Scientist: The site on this bacterial tetratricopeptide repeat protein mixes nonpolar side chains, exposed backbone and charges of both signs. How does a binder cover such a surface while compensating the polar groups it takes away from water?

The target sequence is: MLQPPDKLPDDRRRAWQQARETFNQAYRLQTQGDWAGAMAAYRRSIAYFPTAEAYTFLGSIYANLYLYEAAMAECQRAIALDPDFGNPYHDMGTYLMAQERWEEAIPWFQKALQARRFEARHYTHYHLGQICEKQGLWEAAMDHYRQALELAPDYQQARQALYTLYARQN

The starting minibinder, 71 residues long, is: MSRSEIREMKKEIKELAKEVAEVLKEADENGDPEVEKELEPLVKVLQANINKFFPYHPHPYPGSDDDDDDD

Here is the predicted structure of the unmutated complex.
């Protein structure tokens, strides 16, 4: 999951290798539902060698624990380290949505869509569509769901949301 | 479970999360191994309380299904 940086001194390369191994352990623990173990391992990974990915995934654990202030702080650290990494911008938007802070989430999602390294744009469009529905902006919501489906044609949740809006117009 | 019971249980989880957040902030600020060591059991207790009332667990990033499963 982590990509090696080019041309590190031996001590930095060793630290990076430790961070990568610990990050992979943390991800496995997270997928197994061991959030405490995953948190500790992500924190150790960052202590070896900070990465935007480790900050981002640590933030996702904090969000699952309803620790939104901490989750958003980790996203900010990820952004400071790699501003081209889109995932923490997207995650900021979702954390604001979870707190019912709909309008504050929009600029974060827009930044995620502009990021150079971000592969989950279809999820971002889906969330923007949901916010548009909350605002009564039905055409804008449908446009976002269509964009999500253009990026990921098998995204059933976006398809269902789009068809639900079509049914309401009839 | 009644709406009043659900509201009280969410309040209890929120109170526990506040306590965990304070220990987490101290762990981040001080780097004290004793504070770091105590964080894991607190997170386990918080997760157990969350699981008790909200047993469905979202998949890990990226773009997890948890956003869609709450619909």
């Amino acid at each position: 999951m982590l990509q090696p940086p080019d041309k590190l001194p031996d001590d930095r390369r060793r630290a990076w290798q430790q961070a990568r191994e610990t990050f992979n352990q943390a991800y496995r623990l997270q997928t197994q539902g061991d959030w405490a173990g995953a948190m500790a391992a992500y924190r150790r990974s960052i202590a070896y060698f900070p990465t935007a990915e480790a900050y981002t995934f640590l933030g996702s654990i904090y969000a699952n624990l309803y620790l939104y202030e901490a989750a958003m702080a980790e996203c900010q650290r990820a952004i400071a380290l790699d501003p081209d990494f889109g995932n923490p911008y997207h995650d900021m938007g979702t954390y604001l949505m979870a707190q019912e802070r709909w309008e504050e989430a929009i600029p974060w999602f827009q930044k995620a869509l502009q990021a150079r390294r971000f592969e989950a744009r279809h999820y971002t469009h889906y969330h923007l569509g949901q916010i548009c529905e909350k605002q009564g902006l039905w055409e804008a919501a449908m446009d976002h769901y269509r964009q999500a489906l253009e990026l990921a044609p098998d995204y059933q949740q976006a398809r269902q949301a789009l068809y639900t809006l079509y049914a309401r117009q009839n | 479970m009644s709406r009043s019971e659900i509201r009280e249980m969410k309040k209890e989880i929120k109170e526990l999360a506040k306590e965990v957040a304070e220990v987490l902030k101290e762990a981040d600020e001080n780097g004290d191994p004793e504070v770091e060591k105590e964080l894991e059991p607190l997170v386990k207790v918080l997760q157990a309380n969350i699981n008790k009332f909200f047993p469905y667990h979202p998949h890990p990033y990226p773009g997890s299904d948890d956003d869609d499963d709450d619909d």

Colleague: It approaches with two helices and a trailing loop. All the structures and outcomes we discuss are model predictions, untested by experiment.

Scientist: What does Ala17Met+Ala21Leu+Gly63Pro do to the binder? In helix 1, Ala17 grazes target Leu65, Tyr66 and Leu67, and Ala21 grazes that same Leu67. Gly63, in the loop, has no regular partner.

Colleague: Predicted affinity is about unchanged, so the starting design remains the current lead. Met17 rests against target Tyr66 and Leu67, Leu21 against target Leu67, and Pro63 against target Phe23, Tyr27 and Phe57. The binder shifts and loses other loop contacts, which may cancel the gains.

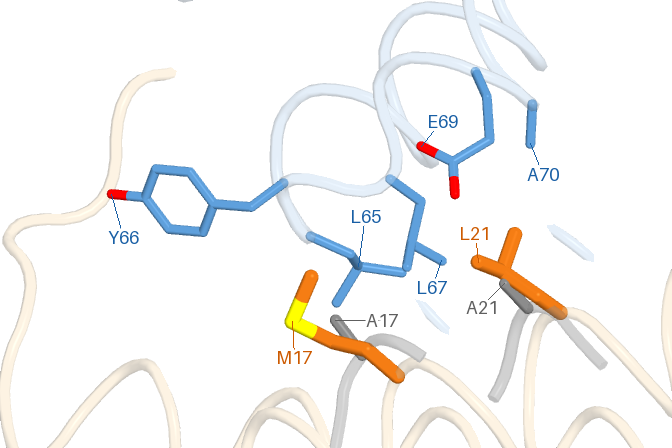
Ala17Met+Ala21Leu near target Leu65, Tyr66 and Leu67, with old side chains gray, new ones orange and target residues blue. Throughout, dashed lines are the polar contacts of just the one model drawn; the text follows the consensus of the predictions, so the two can differ.

Scientist: And Ala27Arg+Asp28Arg+Leu46Ala? In helix 1, Ala27 brushes target Arg43, while Asp28 forms a salt bridge with it but lies near target Glu74. Leu46, in helix 2, covers target Leu65.

Colleague: The modelled interface deteriorates sharply. Arg27 adds little, Arg28 loses the bridge and faces target Arg77, and Ala46 scarcely reaches target Leu65. Charge repulsion and lost hydrophobic burial could both contribute.

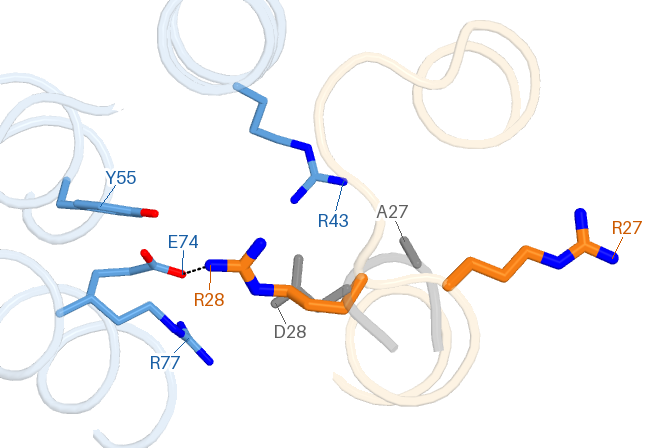
Ala27Arg+Asp28Arg near target Arg43, Glu74 and Arg77.

Scientist: How about Glu36Ala+Leu46Phe+Pro60Met? Glu36, in helix 2, pairs with target Arg43, Leu46 meets target Leu65, and the loop's Pro60 lies against target Tyr27, Gln30 and Thr31.

Colleague: Predicted affinity falls steeply, and the binder cannot be placed reliably, so its new contacts are unknown. Alanine cannot keep the salt bridge, and phenylalanine may fit poorly in leucine's space, but no single swap can be blamed.

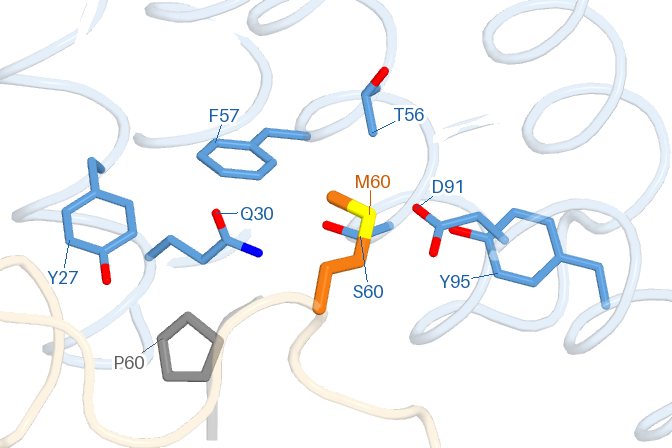
Pro60Met, overlaid on the earlier pose, near target Tyr27, Gln30 and Phe57.

Scientist: Consider Ala17Gln+Leu24Lys+Asp65Tyr. Ala17 skims target residues 65 to 67, Leu24 in helix 1 leans on target Tyr62, and the loop's Asp65 just reaches target Tyr123.

Colleague: The modelled interface improves, and this variant becomes the current lead. Gln17 hydrogen-bonds to the backbone of target Leu65 and contacts target Leu67. Lys24 lies along target Tyr62 and Ala70 and bridges to target Glu74, though target Arg77 is close. Tyr65 meets target Phe57, and in the shifted pose Asp28 also pairs with target Arg77. Lysine plausibly suits its spot because its hydrocarbon stem replaces leucine's packing while its tip reaches an acid, but any of the swaps may contribute.

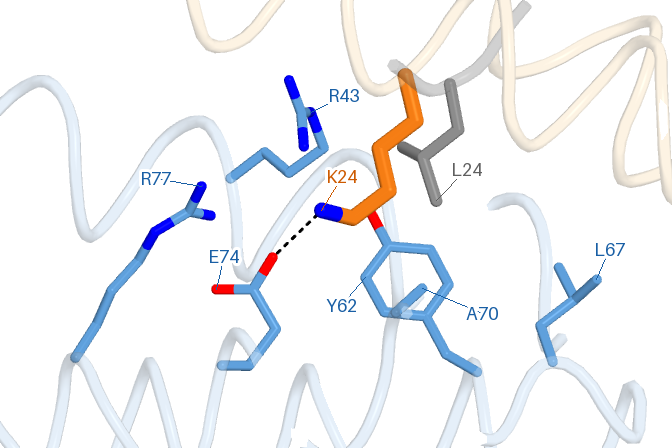
Leu24Lys near target Tyr62, Ala70, Glu74 and Arg77.

Scientist: From there, what about Lys24Leu+Glu36Lys+Lys44Arg? Lys24 and Glu36 pair with target Glu74 and Arg43 respectively, and Lys44, in helix 2, grazes target Ala36.

Colleague: Predicted affinity falls. Leu24 keeps only target Tyr62, and Lys36 finds no lasting partner. Arg44 contacts target Ala36 and bridges to target Asp34, which apparently does not repay the lost charge pairs.

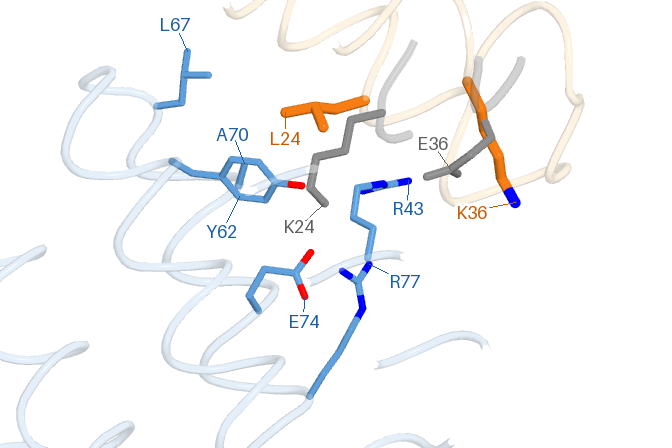
Lys24Leu+Glu36Lys near target Arg43, Tyr62 and Glu74.

Scientist: Take Leu46Lys+Ile50Lys+Pro60Leu. Leu46 and its helix neighbor Ile50 cover target Leu65, Ile50 also meets target Tyr66, and Pro60 now sits against target Tyr95.

Colleague: The modelled interface deteriorates badly, leaving no trustworthy pose. A likely cause is the cost of stripping water from two lysines against a nonpolar patch, although the loop swap may matter too.

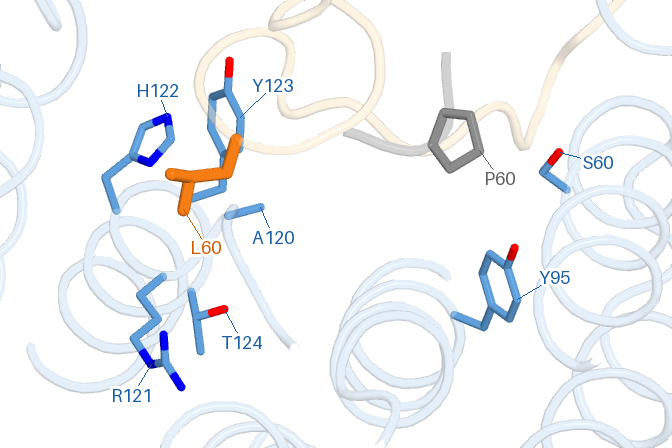
Pro60Leu, overlaid on the earlier pose, near target Tyr95 and Tyr123.

Scientist: What happens with Lys24Arg+Glu40Gln+Lys44Phe? Lys24 spans target Tyr62, Ala70 and Glu74, Glu40 in helix 2 lies over target Ala36 and Ala40, and Lys44 brushes target Ala36.

Colleague: Predicted affinity falls. Gln40 and Phe44 keep much the same contacts. Arg24 retains the salt bridge but now lies near target Arg43 as well as Arg77, so its broader charged group may meet more repulsion.

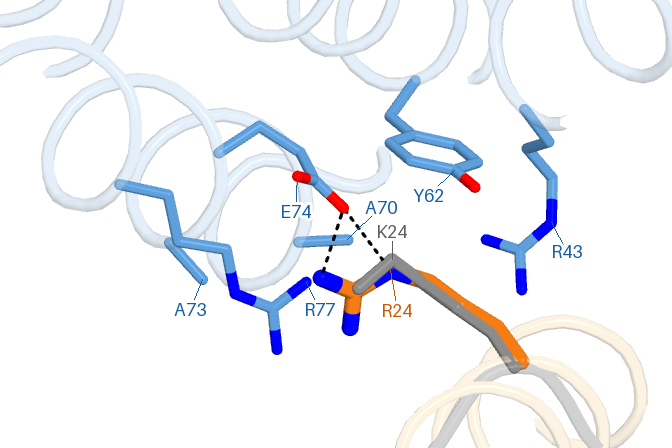
Lys24Arg near target Arg43, Glu74 and Arg77.

Scientist: And Gln17Lys+Asp28Glu+Glu40Phe? Gln17 bonds to the backbone of target Leu65, Asp28 bridges target Arg43 and Arg77, and Glu40 covers target Ala36 and Ala40.

Colleague: There is a large fall in predicted affinity, with no dependable pose to explain it. Lysine may be a poor substitute for the neutral amide, and glutamate's extra length may misplace the charge, but both ideas are conjecture.

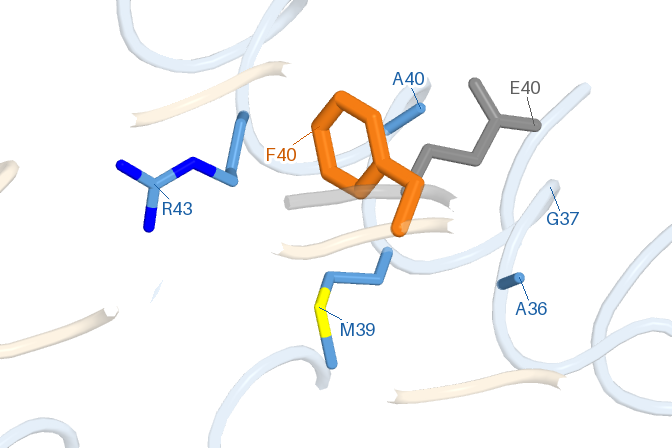
Glu40Phe near target Ala36, Gly37 and Ala40.

Scientist: What about Leu39Asp+Leu46Glu+Gln47Met, all in helix 2? Leu39 contacts target Met39 and Arg43, and Leu46 target Leu65. Gln47 lies against target Trp35 and hydrogen-bonds to the backbone of target Gly33 and Trp35.

Colleague: The modelled interface deteriorates severely, and the binder's placement becomes uncertain. Carboxylates are probably costly where leucines were buried, and methionine cannot reproduce glutamine's hydrogen bonds.

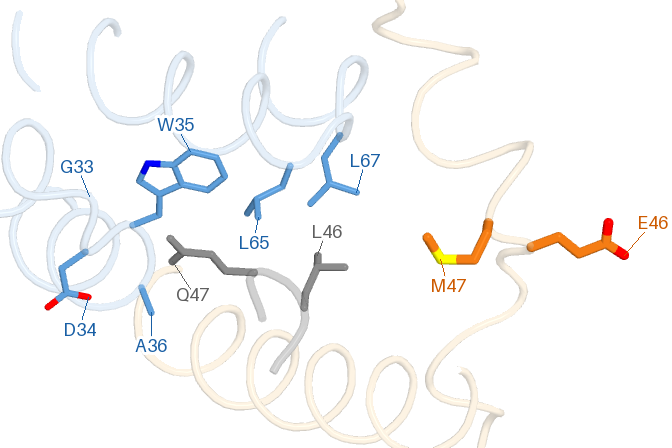
Leu46Glu+Gln47Met, overlaid on the earlier pose, near target Gly33, Trp35 and Leu65.

Scientist: In the loop, how does His57Leu+Gly63Trp+Asp67Tyr fare? His57 touches target Trp35, and the other two have no consistent partner.

Colleague: Predicted affinity holds about level, so the current lead stays. Leu57 meets target Tyr66, Trp63 target Ser60, and Tyr67 target Tyr27, Phe57 and Asn87. The pose shifts and binder Val43 leaves target Leu65, so contacts seem to be traded with no net benefit.

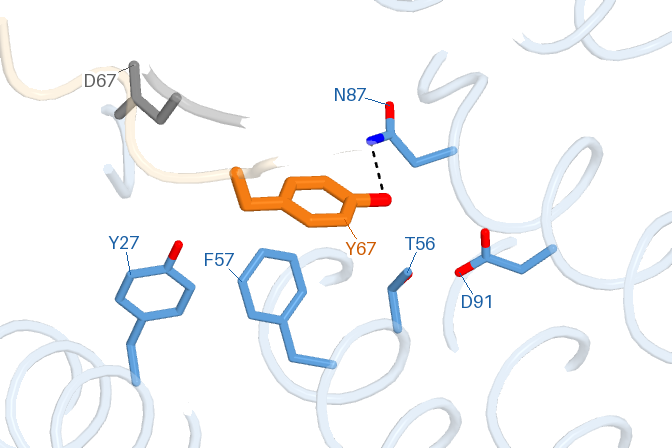
Asp67Tyr near target Tyr27, Phe57 and Asn87, with the old binder overlaid on the new pose.

Scientist: Consider Lys24Trp+Gln47His+Tyr65Asn. Lys24 pairs with target Glu74, Gln47 bonds to the target backbone, and Tyr65 rests on target Phe57.

Colleague: Predicted affinity falls a long way. Trp24 covers target Tyr62, Ala70 and Ala73 but cannot form the salt bridge. His47 stays against target Trp35 without the hydrogen bonds, and Asn65 disengages. Packing alone appears not to replace well-placed polar groups.

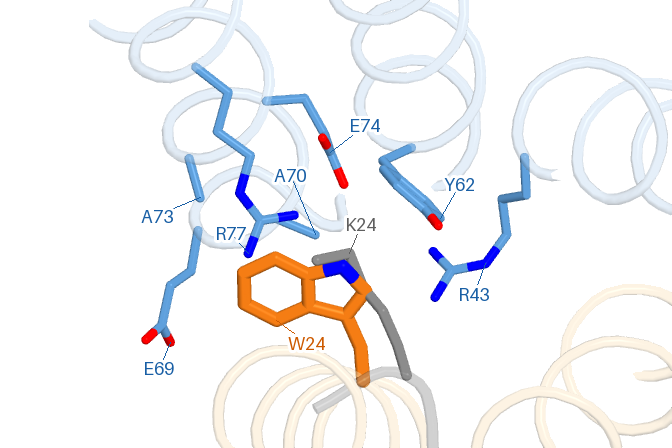
Lys24Trp near target Tyr62, Ala70, Ala73 and Glu74.

Scientist: And Glu40Tyr+Pro41Glu+Phe53Leu, in helix 2? Glu40 lies over target Ala36 and Ala40, while Pro41 and Phe53 make no lasting target contact.

Colleague: Predicted affinity rises, making this the current lead. Tyr40 lies against target Ala36 and Gly37, whose small size may let a flat ring approach closely, and Lys44 settles onto target Ala36. Glu41 and Leu53 stay off the target, but removing a proline could regularize the helix, so tyrosine cannot take sole credit.

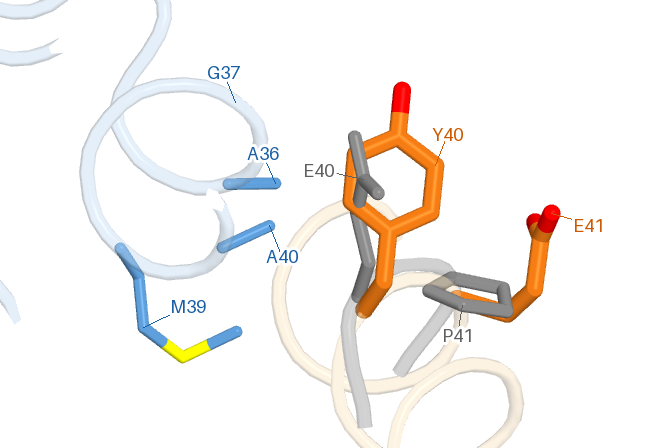
Glu40Tyr+Pro41Glu near target Ala36, Gly37 and Ala40.

Scientist: On that background, what does Leu39Phe+Lys44Arg+Ile50Ala do? Leu39 meets target Met39 and Arg43, Lys44 target Ala36, and Ile50 target Leu65 and Tyr66.

Colleague: The modelled interface deteriorates greatly. Phe39 keeps target Met39 and Arg44 keeps target Ala36, but Ala50 loses both partners. The binder shifts, separating its Lys24 from target Glu74. Both the uncovered patch and the broken bridge probably hurt.

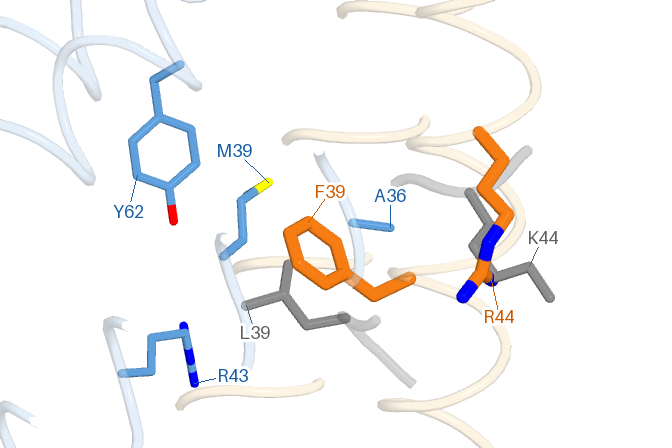
Leu39Phe+Lys44Arg near target Ala36, Met39 and Arg43.

Scientist: What about Leu39Phe+Lys52Glu+Pro60Gly? Leu39 has those same partners, while Lys52, in helix 2, and Pro60 have no stable ones in the current lead.

Colleague: Predicted affinity falls. Phe39 contacts target Met39 and Tyr62, Glu52 stays free, and Gly60 skims target Thr31. Lys24 again loses target Glu74, suggesting that the bulkier ring nudges helix 1 out of position.

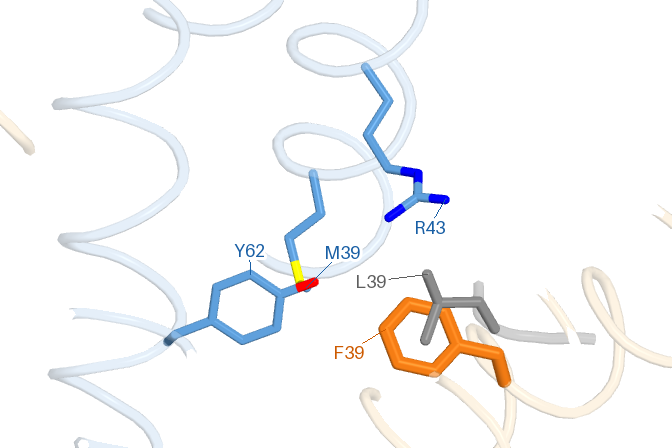
Leu39Phe near target Met39, Arg43 and Tyr62.

Scientist: Take Ala21Leu+Asn51Ile+Gly63Pro. Ala21 and helix 2's Asn51 are unengaged here, and Gly63 grazes target Tyr123.

Colleague: The modelled interface is about as good as before, and the swaps are not kept. Leu21 reaches target Leu67, Ile51 brushes target Trp35, and Pro63 meets target Met1, Tyr27 and Phe57. Asp28 loses its bridge to target Arg77, perhaps offsetting those additions.

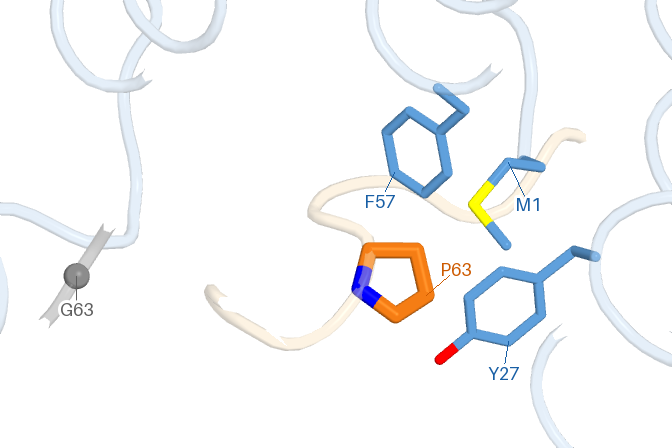
Gly63Pro near target Met1, Tyr27 and Phe57, with the old binder overlaid on the new pose.

Scientist: How does Leu39Phe+Tyr65Glu+Asp71Ser fare? Leu39 sits against target Met39 and Arg43, and neither loop residue now holds on to the target.

Colleague: The modelled interface deteriorates. Glu65 and Ser71 remain unengaged, and Phe39 meets target Met39 and Tyr62. Lys24 parts from target Glu74, and Asp28 from target Arg77. Every Phe39 variant loses the Lys24 bridge, which implicates the ring, though it never appears alone.

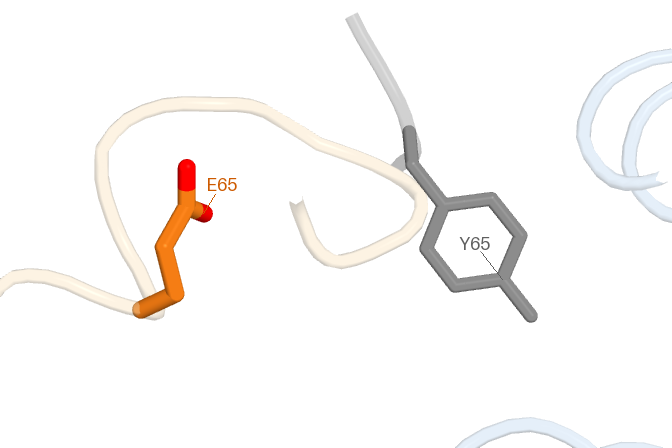
Tyr65Glu, with the old binder overlaid on the new pose and no target residue near enough to draw.

Scientist: And Leu46Trp+Asp70Phe+Asp71Val? Leu46 covers target Leu65, and the two aspartates at the loop's tip have no regular partners.

Colleague: Predicted affinity falls sharply. Trp46 touches target Trp35, Leu65 and Tyr66, Phe70 reaches target Arg20 and Asn24, and Val71 stays free. These added contacts do not explain the fall, though the shifted pose might reflect crowding by tryptophan.

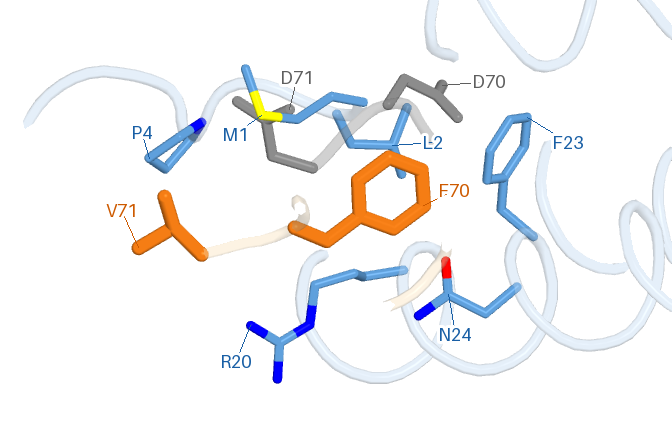
Asp70Phe+Asp71Val near target Arg20 and Asn24, with the old binder overlaid on the new pose.

Scientist: What about Gln17Ala+Lys44Glu+Asp67Glu? Gln17 engages target Leu67 and the backbone of target Leu65, Lys44 rests on target Ala36, and Asp67 is unengaged.

Colleague: Predicted affinity is essentially unchanged, so the current lead stands. Ala17 loses the hydrogen bond, Glu44 still meets target Ala36, and Glu67 stays free. That bond may be dispensable, although the binder adopts a different pose, which clouds the comparison.

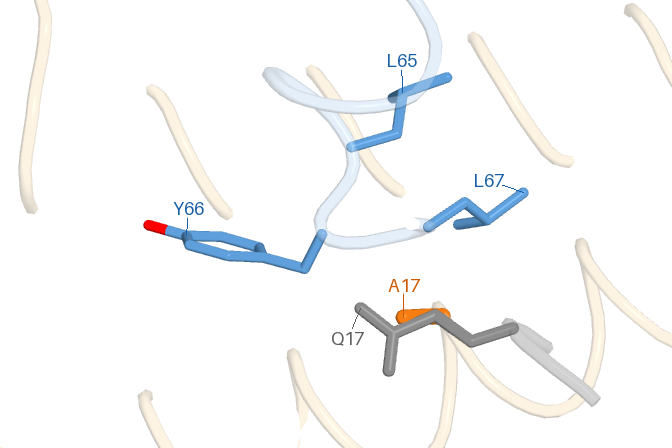
Gln17Ala near target Leu65, Tyr66 and Leu67.

Scientist: Which design comes out best overall?

Colleague: The one combining Ala17Gln+Leu24Lys+Asp65Tyr with Glu40Tyr+Pro41Glu+Phe53Leu. Its interface is confidently modelled, and its predicted affinity is far above the starting design's.

Its sequence is: MSRSEIREMKKEIKELQKEVAEVKKEADENGDPEVEKELYELVKVLQANINKLFPYHPHPYPGSYDDDDDD

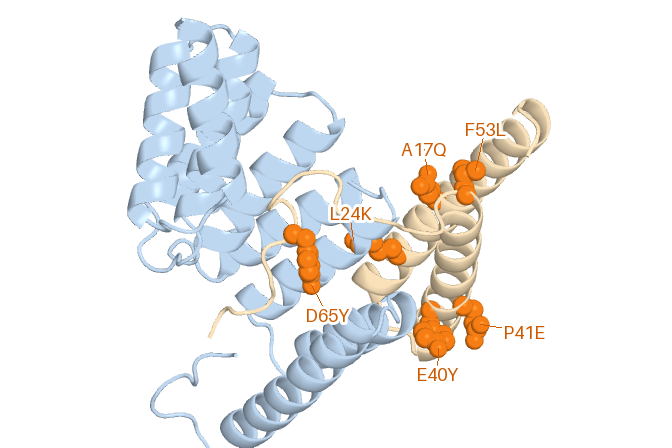
The whole final complex, with the target pale blue, the binder pale orange and side chains that differ from the start as orange spheres.

Scientist: So what does this target want from a binder?

Colleague: The predictions favor medium-sized aliphatic side chains on helix 2, with Leu39, Val43, Leu46 and Ile50 covering target Met39, Leu65 and Tyr66. Beside them, they favor Gln47's amide against the target backbone, and Tyr40 over target Ala36 and Gly37 in a helix without Pro41. The preferred charges are complementary: Lys24 for target Glu74, Asp28 for target Arg43 and Arg77, and Glu36 for target Arg43.

Because the swaps come in groups, each preference is an inference. Binder position 44 seems tolerant, and extra loop contacts bring no clear gain. The predictions argue against charging, shrinking or enlarging the aliphatic core, replacing Lys24 or Gln47, and placing positive side chains at binder positions 28 and 36, opposite the target's arginines.